Target, a bacterial protein of the DOPA 4,5-dioxygenase family: MTIENYHAHIYYDDANRHIAEALREEIEQRFVMRMGRWREKPVGPHPQAMFQVAFENDVFARIVPWLLINRRGLDILIHPNTGSSLGDHTDHAIWLGNKLRLRLDELDNAS

Starting minibinder, 91 residues: MSKMTEEERELVEALREIVKKQEGLSERQREVLLRLLEEKDGKKAIRKVFSAINDAIFDGIKEAIKEEYGGTPAEKLFLRIAEEYDKEFSH

Modelled complex:
């Protein structure tokens, strides 16, 4: 099992979307990554609005500690991509802030 | 020199025309998207646009592509890039 890259999912709601906007802009300025679009409604396993950041293994040691300190109260899921989607969202997941209840049955529907 | 295929050039031009008139965009958003489409690498330009918008705007652009460029190489490329993009960010 190898880690191909990582995703970070930054969750928000209507009350704190402006915080997510500021955080997204800082991430884009500071790191080499691929930014996903705003997902204003739940998609796949994600139970609320979020945006995601895809980043390579050599960015992990910089971006993860930075997110930990600078998340401004937003909840963040960080997971590897190993080819085992269920495992990546459960056993291999890192949660910054509150652990949200993922819609794990939606992983099969997303494939 | 950037290596842009004819399909990529056609899609970038189509997206510029759609963005110029697309409803639901603020003038600032429109300016940002048009600037992103100045990127010399066509696929990279299109992916940057996909990242800068939300699902509602994406759906509107997809509908405009279907209505105005349906059955063309530009539409085929749009759908292929969108599918690749969605696979990268689906989980």
């Amino acid at each position: 099992m190898t880690i191909e890259n990582y995703h970070a999912h930054i969750y928000y709601d209507d009350a704190n979307r402006h915080i997510a906007e500021a955080l997204r802009e800082e991430i884009e300025q500071r790191f080499v990554m691929r930014m996903g679009r705003w997902r204003e409604k739940p998609v796949g396993p994600h139970p609320q609005a979020m945006f995601q950041v895809a980043f390579e293994n050599d960015v992990f040691a910089r971006i993860v500690p930075w997110l930990l300190i600078n998340r401004r109260g937003l909840d963040i899921l960080i997971h590897p991509n190993t080819g085992s989607s269920l495992g990546d969202h459960t056993d291999h997941a890192i949660w910054l802030g509150n652990k949200l209840r993922l819609r794990l049955d939606e992983l099969d529907n997303a494939s | 020199m950037s290596k842009m295929t004819e399909e990529e050039r056609e899609l970038v031009e189509a997206l510029r025309e759609i963005v110029k008139k697309q409803e639901g965009l603020s003038e600032r958003q429109r300016e940002v998207l048009l600037r992103l489409l100045e990127e010399k690498d066509g696929k990279k330009a299109i992916r940057k646009v996909f990242s800068a918008i939300n699902d509602a705007i994406f759906d509107g652009i997809k509908e405009a592509i279907k209505e105005e460029y349906g059955g063309t190489p530009a539409e085929k490329l749009f759908l292929r890039i969108a599918e690749e993009y969605d696979k990268e960010f689906s989980h």

The site centres on a target loop from Arg34 to His46, beside strands carrying His7, Gln52 and Ala54. Binder residues 51–58 and 85–91 make most of the contacts, with acidic side chains facing target Arg34, Arg37 and Arg39. All structures and binding effects here are model predictions, so experiments might show otherwise.

## Round 1

Q: What does His91→Tyr do at the binder's last residue?

A: Predicted binding is about the same, so histidine stays. Histidine rests against target His89 and Leu107, while tyrosine lies on Val43, Gly44 and Pro45 and loses backbone hydrogen bonds to His9 and His79. Gains and losses may cancel.

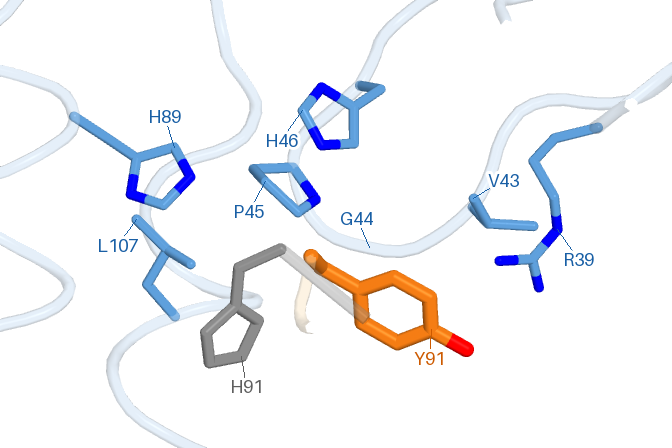
His91→Tyr, with the old side chain gray, the new one orange, and target residues including Pro45, His89 and Leu107 blue. Here and below, any dashes link polar atoms that lie close in one sampled model; the description keeps to bonds found in a majority of the models.

## Round 2

Q: How does Ser90→Arg fare, next door in the binder's tail?

A: It comes out ahead in the prediction and becomes the running best. Serine only grazes target Gln52, and arginine merely brushes His7 and Ala110. The benefit may be indirect, since binder His91 gains a hydrogen bond to the backbone of target Leu107.

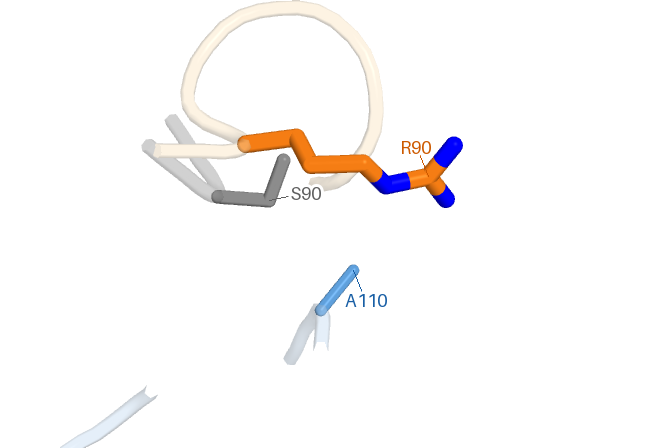
Ser90→Arg, shown with target Ala110.

## Round 3

Q: What happens when Met1→Ser, Ala56→Asp and His91→Tyr come together?

A: The result is a better predicted binder, and all three carry forward. Binder positions 1 and 56 make no lasting target contact before or after. Tyr91 again moves onto target Val43, Gly44 and Pro45. That replacement was neutral before Arg90 arrived, and the source of this gain is unclear.

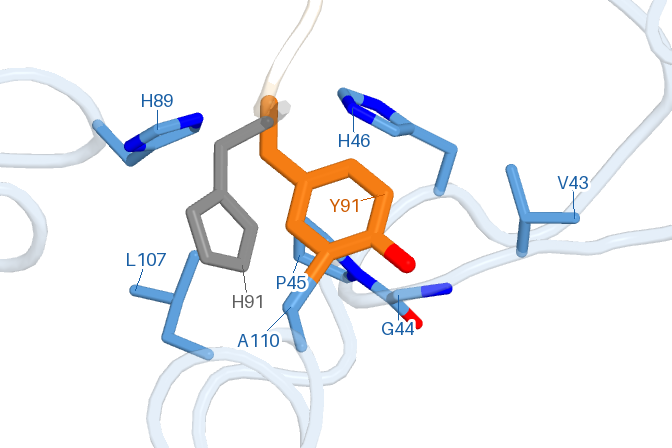
His91→Tyr among target Val43, Gly44, Pro45 and His89.

## Round 4

Q: What follows from Glu88→Gln in the binder's fifth helix?

A: The design falls far behind in the prediction, and Glu88 stays. Glutamine still touches target Arg34 and hydrogen-bonds to it, but cannot form glutamate's salt bridge. The side chains are similar in size, so the negative charge is probably what matters.

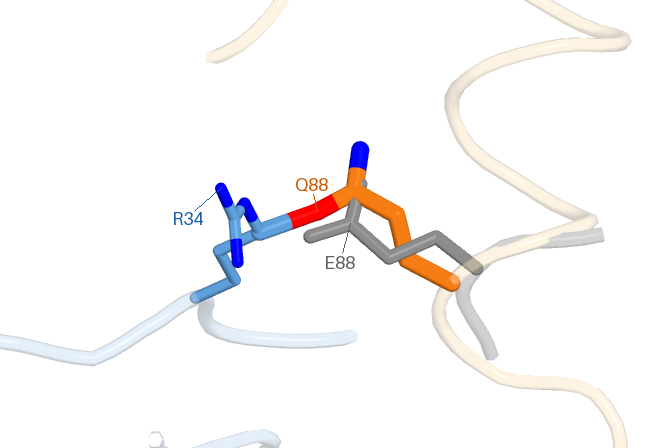
Glu88→Gln beside target Arg34.

## Round 5

Q: How do Asn54→Asp, in the binder's middle loop, and Tyr91→Ile fare together?

A: They make a poorer predicted binder and are dropped. Asn54 lies against target Trp38 and Glu40, whereas aspartate puts a like charge near Glu40, and binder Ile53 loses its backbone hydrogen bond to Trp38. Ile91 also gives up the target's Val43–Pro45 patch. Either replacement could be responsible.

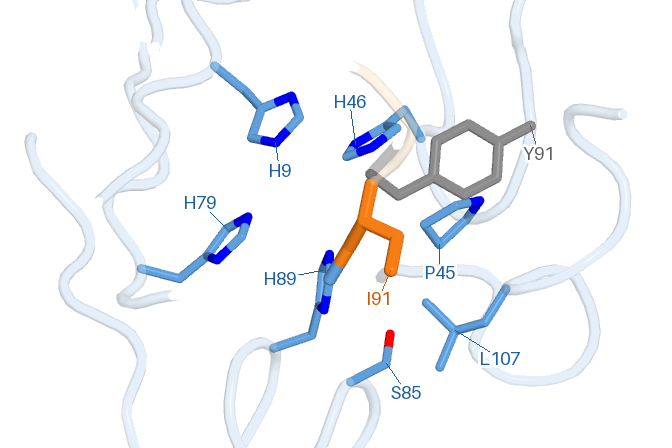
Tyr91→Ile with target Pro45, His46 and His89.

## Round 6

Q: What about Phe50→Val in the binder's third helix, with Tyr85→Asp in its fifth?

A: This pair comes out ahead in the prediction and joins the running best. Val50 settles against target Arg37, which phenylalanine hardly reached. Asp85 trades tyrosine's hydrogen bonds to the target backbone for a salt bridge with that same arginine. Binder Ser51 also gains a hydrogen bond to target Arg24. Surrounding Arg37 more closely plausibly helps, though neither replacement is tested alone.

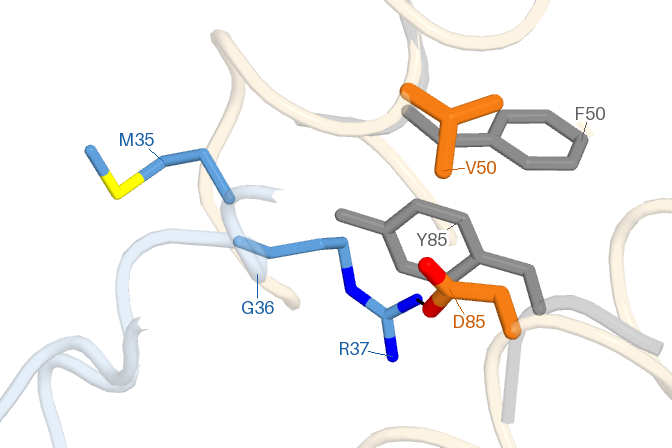
Tyr85→Asp and Phe50→Val with target Met35, Gly36 and Arg37.

## Round 7

Q: Where does Tyr91→Gln leave the design?

A: Far behind in the prediction, so Tyr91 remains. In the running best, its ring touches target Pro45, His89, Leu107 and Ala110. Glutamine offers hydrogen bonds instead, including one to target Ser85, which apparently cannot make up for the ring's packing.

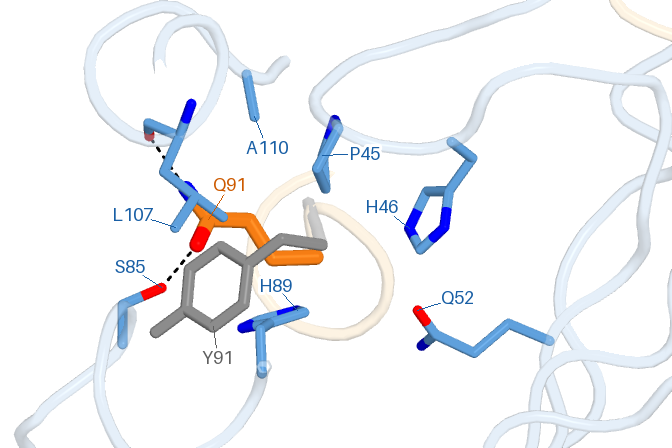
Tyr91→Gln amid target Pro45, Ser85, His89 and Leu107.

## Round 8

Q: What is the effect of Phe89→Trp in the binder's tail?

A: It gives a much poorer predicted binder and is set aside. Tryptophan keeps phenylalanine's contacts with target Arg34–Gly36, Gln52 and Ala54, and adds His7 and Val53. However, binder Glu88 loses its backbone hydrogen bond to target His7 and its contact with Ala54. The larger ring may crowd its neighbour.

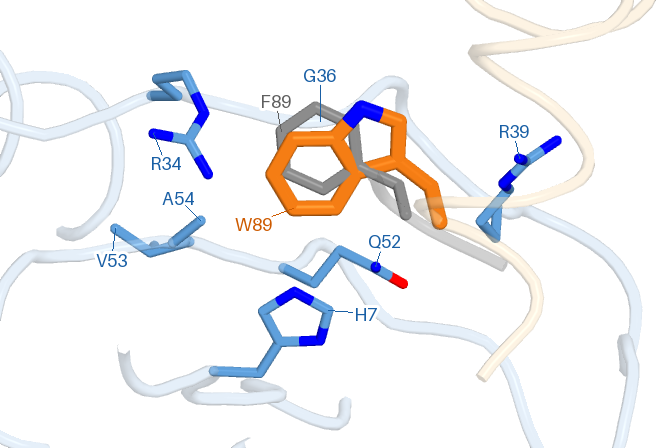
Phe89→Trp with target His7, Arg34, Gln52 and Ala54.

## Round 9

Q: How does the binder respond to Glu88→Arg, Phe89→Val and Tyr91→Leu?

A: It comes out far behind in the prediction, and none is kept. No reliable bound arrangement emerges, so the new contacts are unknown. Plausibly, a positive charge facing target Arg34 and the loss of both aromatic rings remove too much support.

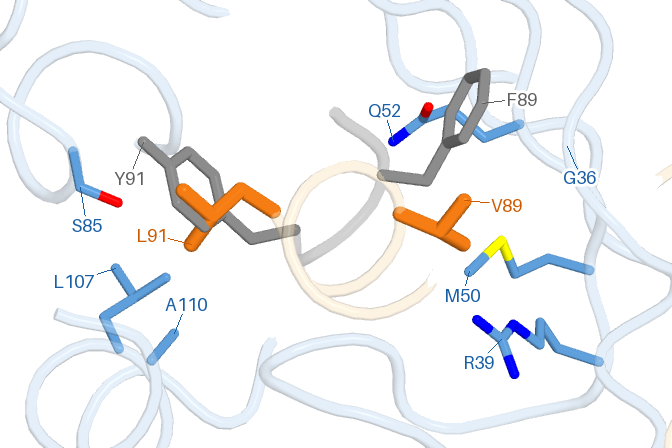
Tyr91→Leu and Phe89→Val, drawn with target Gly36, Gln52 and Leu107.

## Round 10

Q: What does Phe58→Tyr do in the binder's fourth helix?

A: It yields a better predicted binder, the new running best. Both rings lie against target Arg37, so that contact does not explain the gain. Elsewhere, binder Glu88 gains hydrogen bonds to target Asn5 and His7, and the backbone of binder Phe89 bonds to target Arg39. Binder Tyr91 lets go of target His9 and Ala110.

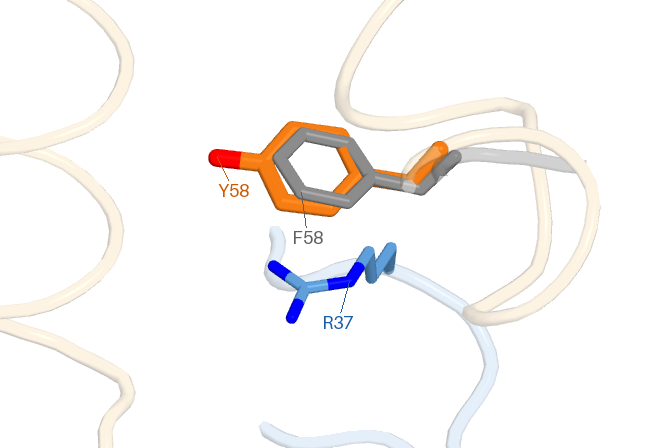
Phe58→Tyr beside target Arg37.

## Round 11

Q: What comes of pairing Ile53→Val with Asn54→Asp in the middle loop?

A: The pair lands behind in the prediction and is discarded. Val53 preserves the backbone hydrogen bond with target Trp38, but Asp54 again sits near negative Glu40. Binder Ser51 loses hydrogen bonds, and binder Asp86 loses its salt bridge to target Arg37. The echo of round 5 casts suspicion on aspartate without isolating it.

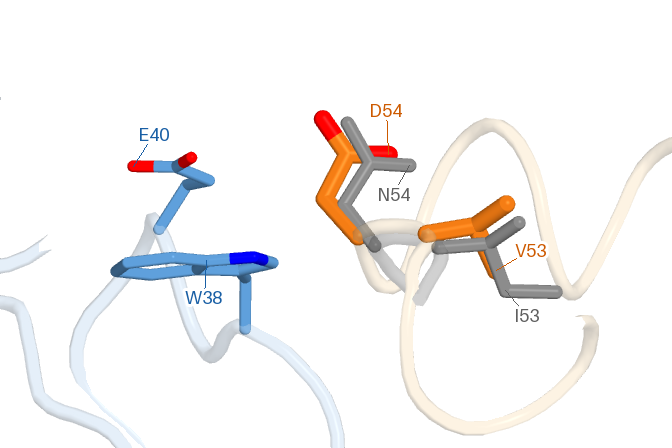
Asn54→Asp and Ile53→Val with target Trp38 and Glu40.

## Round 12

Q: How do Tyr58→Glu, Phe89→Ile and Tyr91→Ile fare as a set?

A: They make a far poorer predicted binder, leaving the running best unchanged. The variant cannot be placed on the target with confidence. It lacks the rings that covered target Arg37, Arg34–Gly36 and Val43–Pro45, a likely cost that cannot be divided among the replacements.

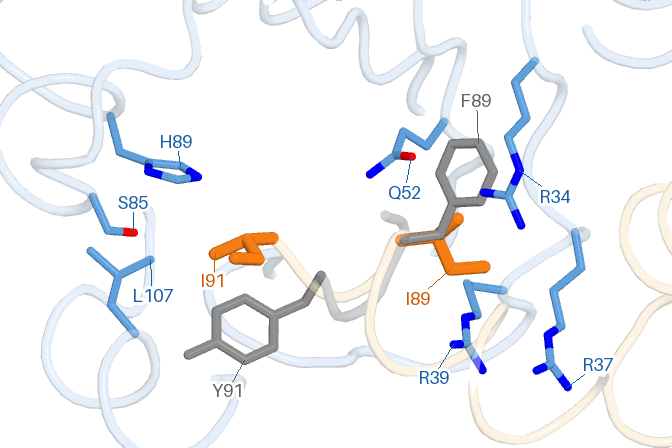
Tyr91→Ile and Phe89→Ile, drawn with target Arg34, Gln52 and Leu107.

## Round 13

Q: What if Asp85→Tyr and Arg90→Ser restore starting residues, alongside Tyr91→Gln?

A: The design ends up far behind in the prediction and is dropped. Tyr85 bonds to the target backbone again but forfeits the Arg37 salt bridge, and Ser90 makes no stable contact. Gln91 loses the packing on target Val43–Pro45 and Leu107. Glutamine alone was costly in round 7, so it probably contributes here.

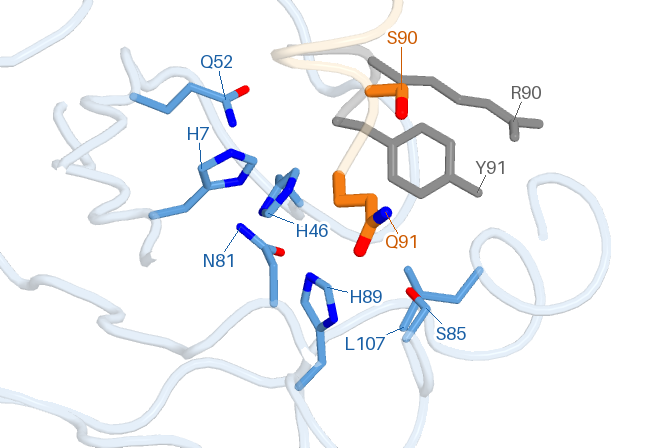
Tyr91→Gln and Arg90→Ser with target His46, His89 and Leu107.

## Round 14

Q: What does a positive charge in the middle loop, Asn54→Arg, do?

A: It produces a much poorer predicted binder, so Asn54 stays. Asparagine rests on target Glu40, and arginine might seem a natural partner, yet no dependable complex is predicted. Since the aspartate variants also trailed, this spot may prefer a small, neutral side chain.

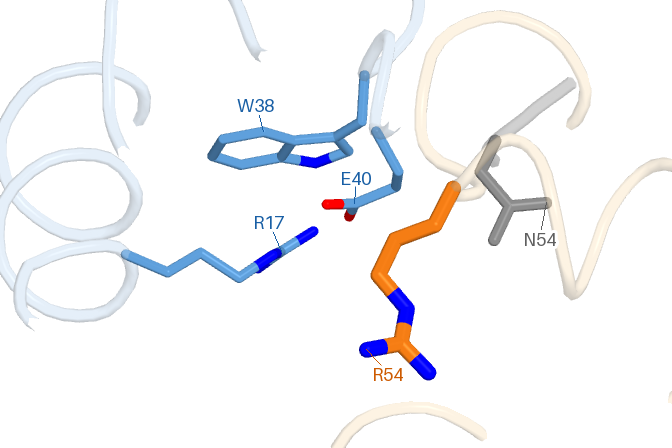
Asn54→Arg with target Arg17, Trp38 and Glu40.

## Round 15

Q: How does Arg90→Asn in the tail compare?

A: It comes out far behind in the prediction, and Arg90 is retained. Arginine only skims target Arg39 and Ala110, and asparagine has no steady partner, so direct contacts explain little. Binder Glu88 loses its bond to target Asn5, and binder Tyr91 leaves target Val43 and Gly44, suggesting that arginine helps position the tail.

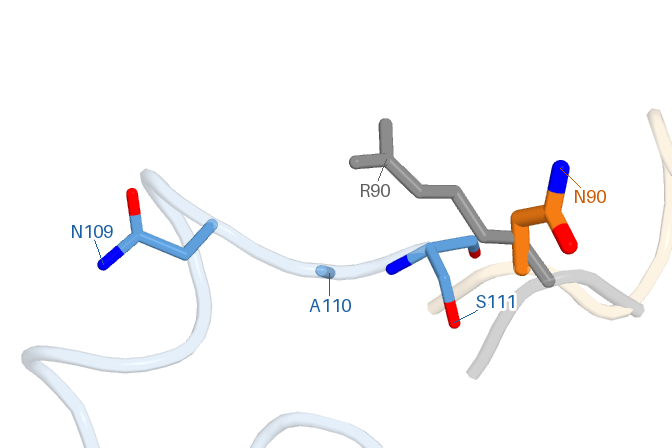
Arg90→Asn with target Asn109, Ala110 and Ser111.

## Round 16

Q: What results from Asn54→Trp together with Glu84→Gln in the fifth helix?

A: A far poorer predicted binder, and neither replacement is kept. Its placement on the target is uncertain. Binder Glu84 scarcely reached target Arg34, so a bulky ring beside target Glu40 is the likelier cause, though this remains an inference.

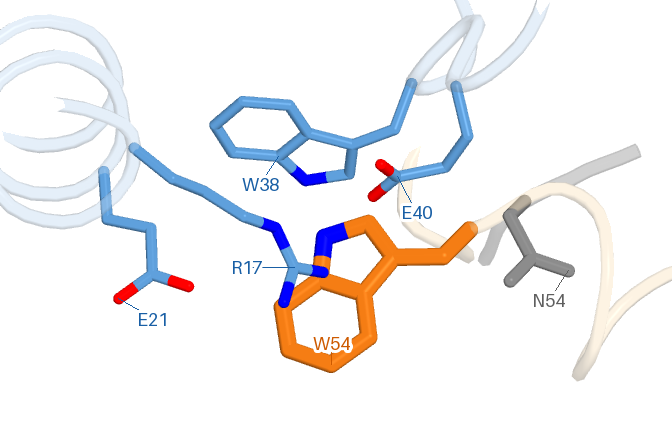
Asn54→Trp with target Arg17, Glu21, Trp38 and Glu40.

## The overall best

The best design is the one from round 10: SSKMTEEERELVEALREIVKKQEGLSERQREVLLRLLEEKDGKKAIRKVVSAINDDIYDGIKEAIKEEYGGTPAEKLFLRIAEEDDKEFRY

It carries Met1→Ser, Phe50→Val, Ala56→Asp, Phe58→Tyr, Tyr85→Asp, Ser90→Arg and His91→Tyr. It is a far better predicted binder than the start, with a confidently modelled interface.

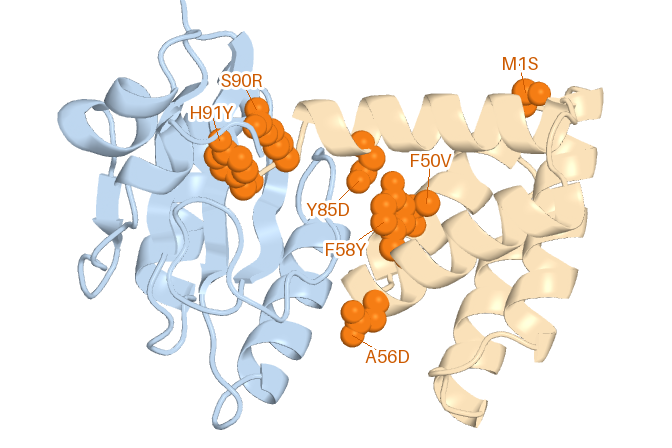
The final complex, with the target pale blue, the binder pale orange, and side chains that differ from the start as orange spheres.

The predictions favor a binder that meets the target's arginines with acids: Glu88 for target Arg34, Asp55 for Arg37 and Arg39, and Asp85 and Asp86 for Arg37. Of these, only Glu88 is tested alone. They also favor aromatic rings, with binder Tyr58 on target Arg37, Phe89 between the target's Arg34–Gly36 stretch and Ala54, and Tyr91 near target Pro45 and Leu107. Binder Ser51 and Ile53 hydrogen-bond to the target loop's backbone, while a small, neutral Asn54 and a lightly touching Arg90 are preferred over the alternatives tried.

The predictions argue against removing the charge at binder position 88, enlarging the ring at 89, shortening Arg90, stripping the tail of its aromatic rings, or putting charge or bulk at 54.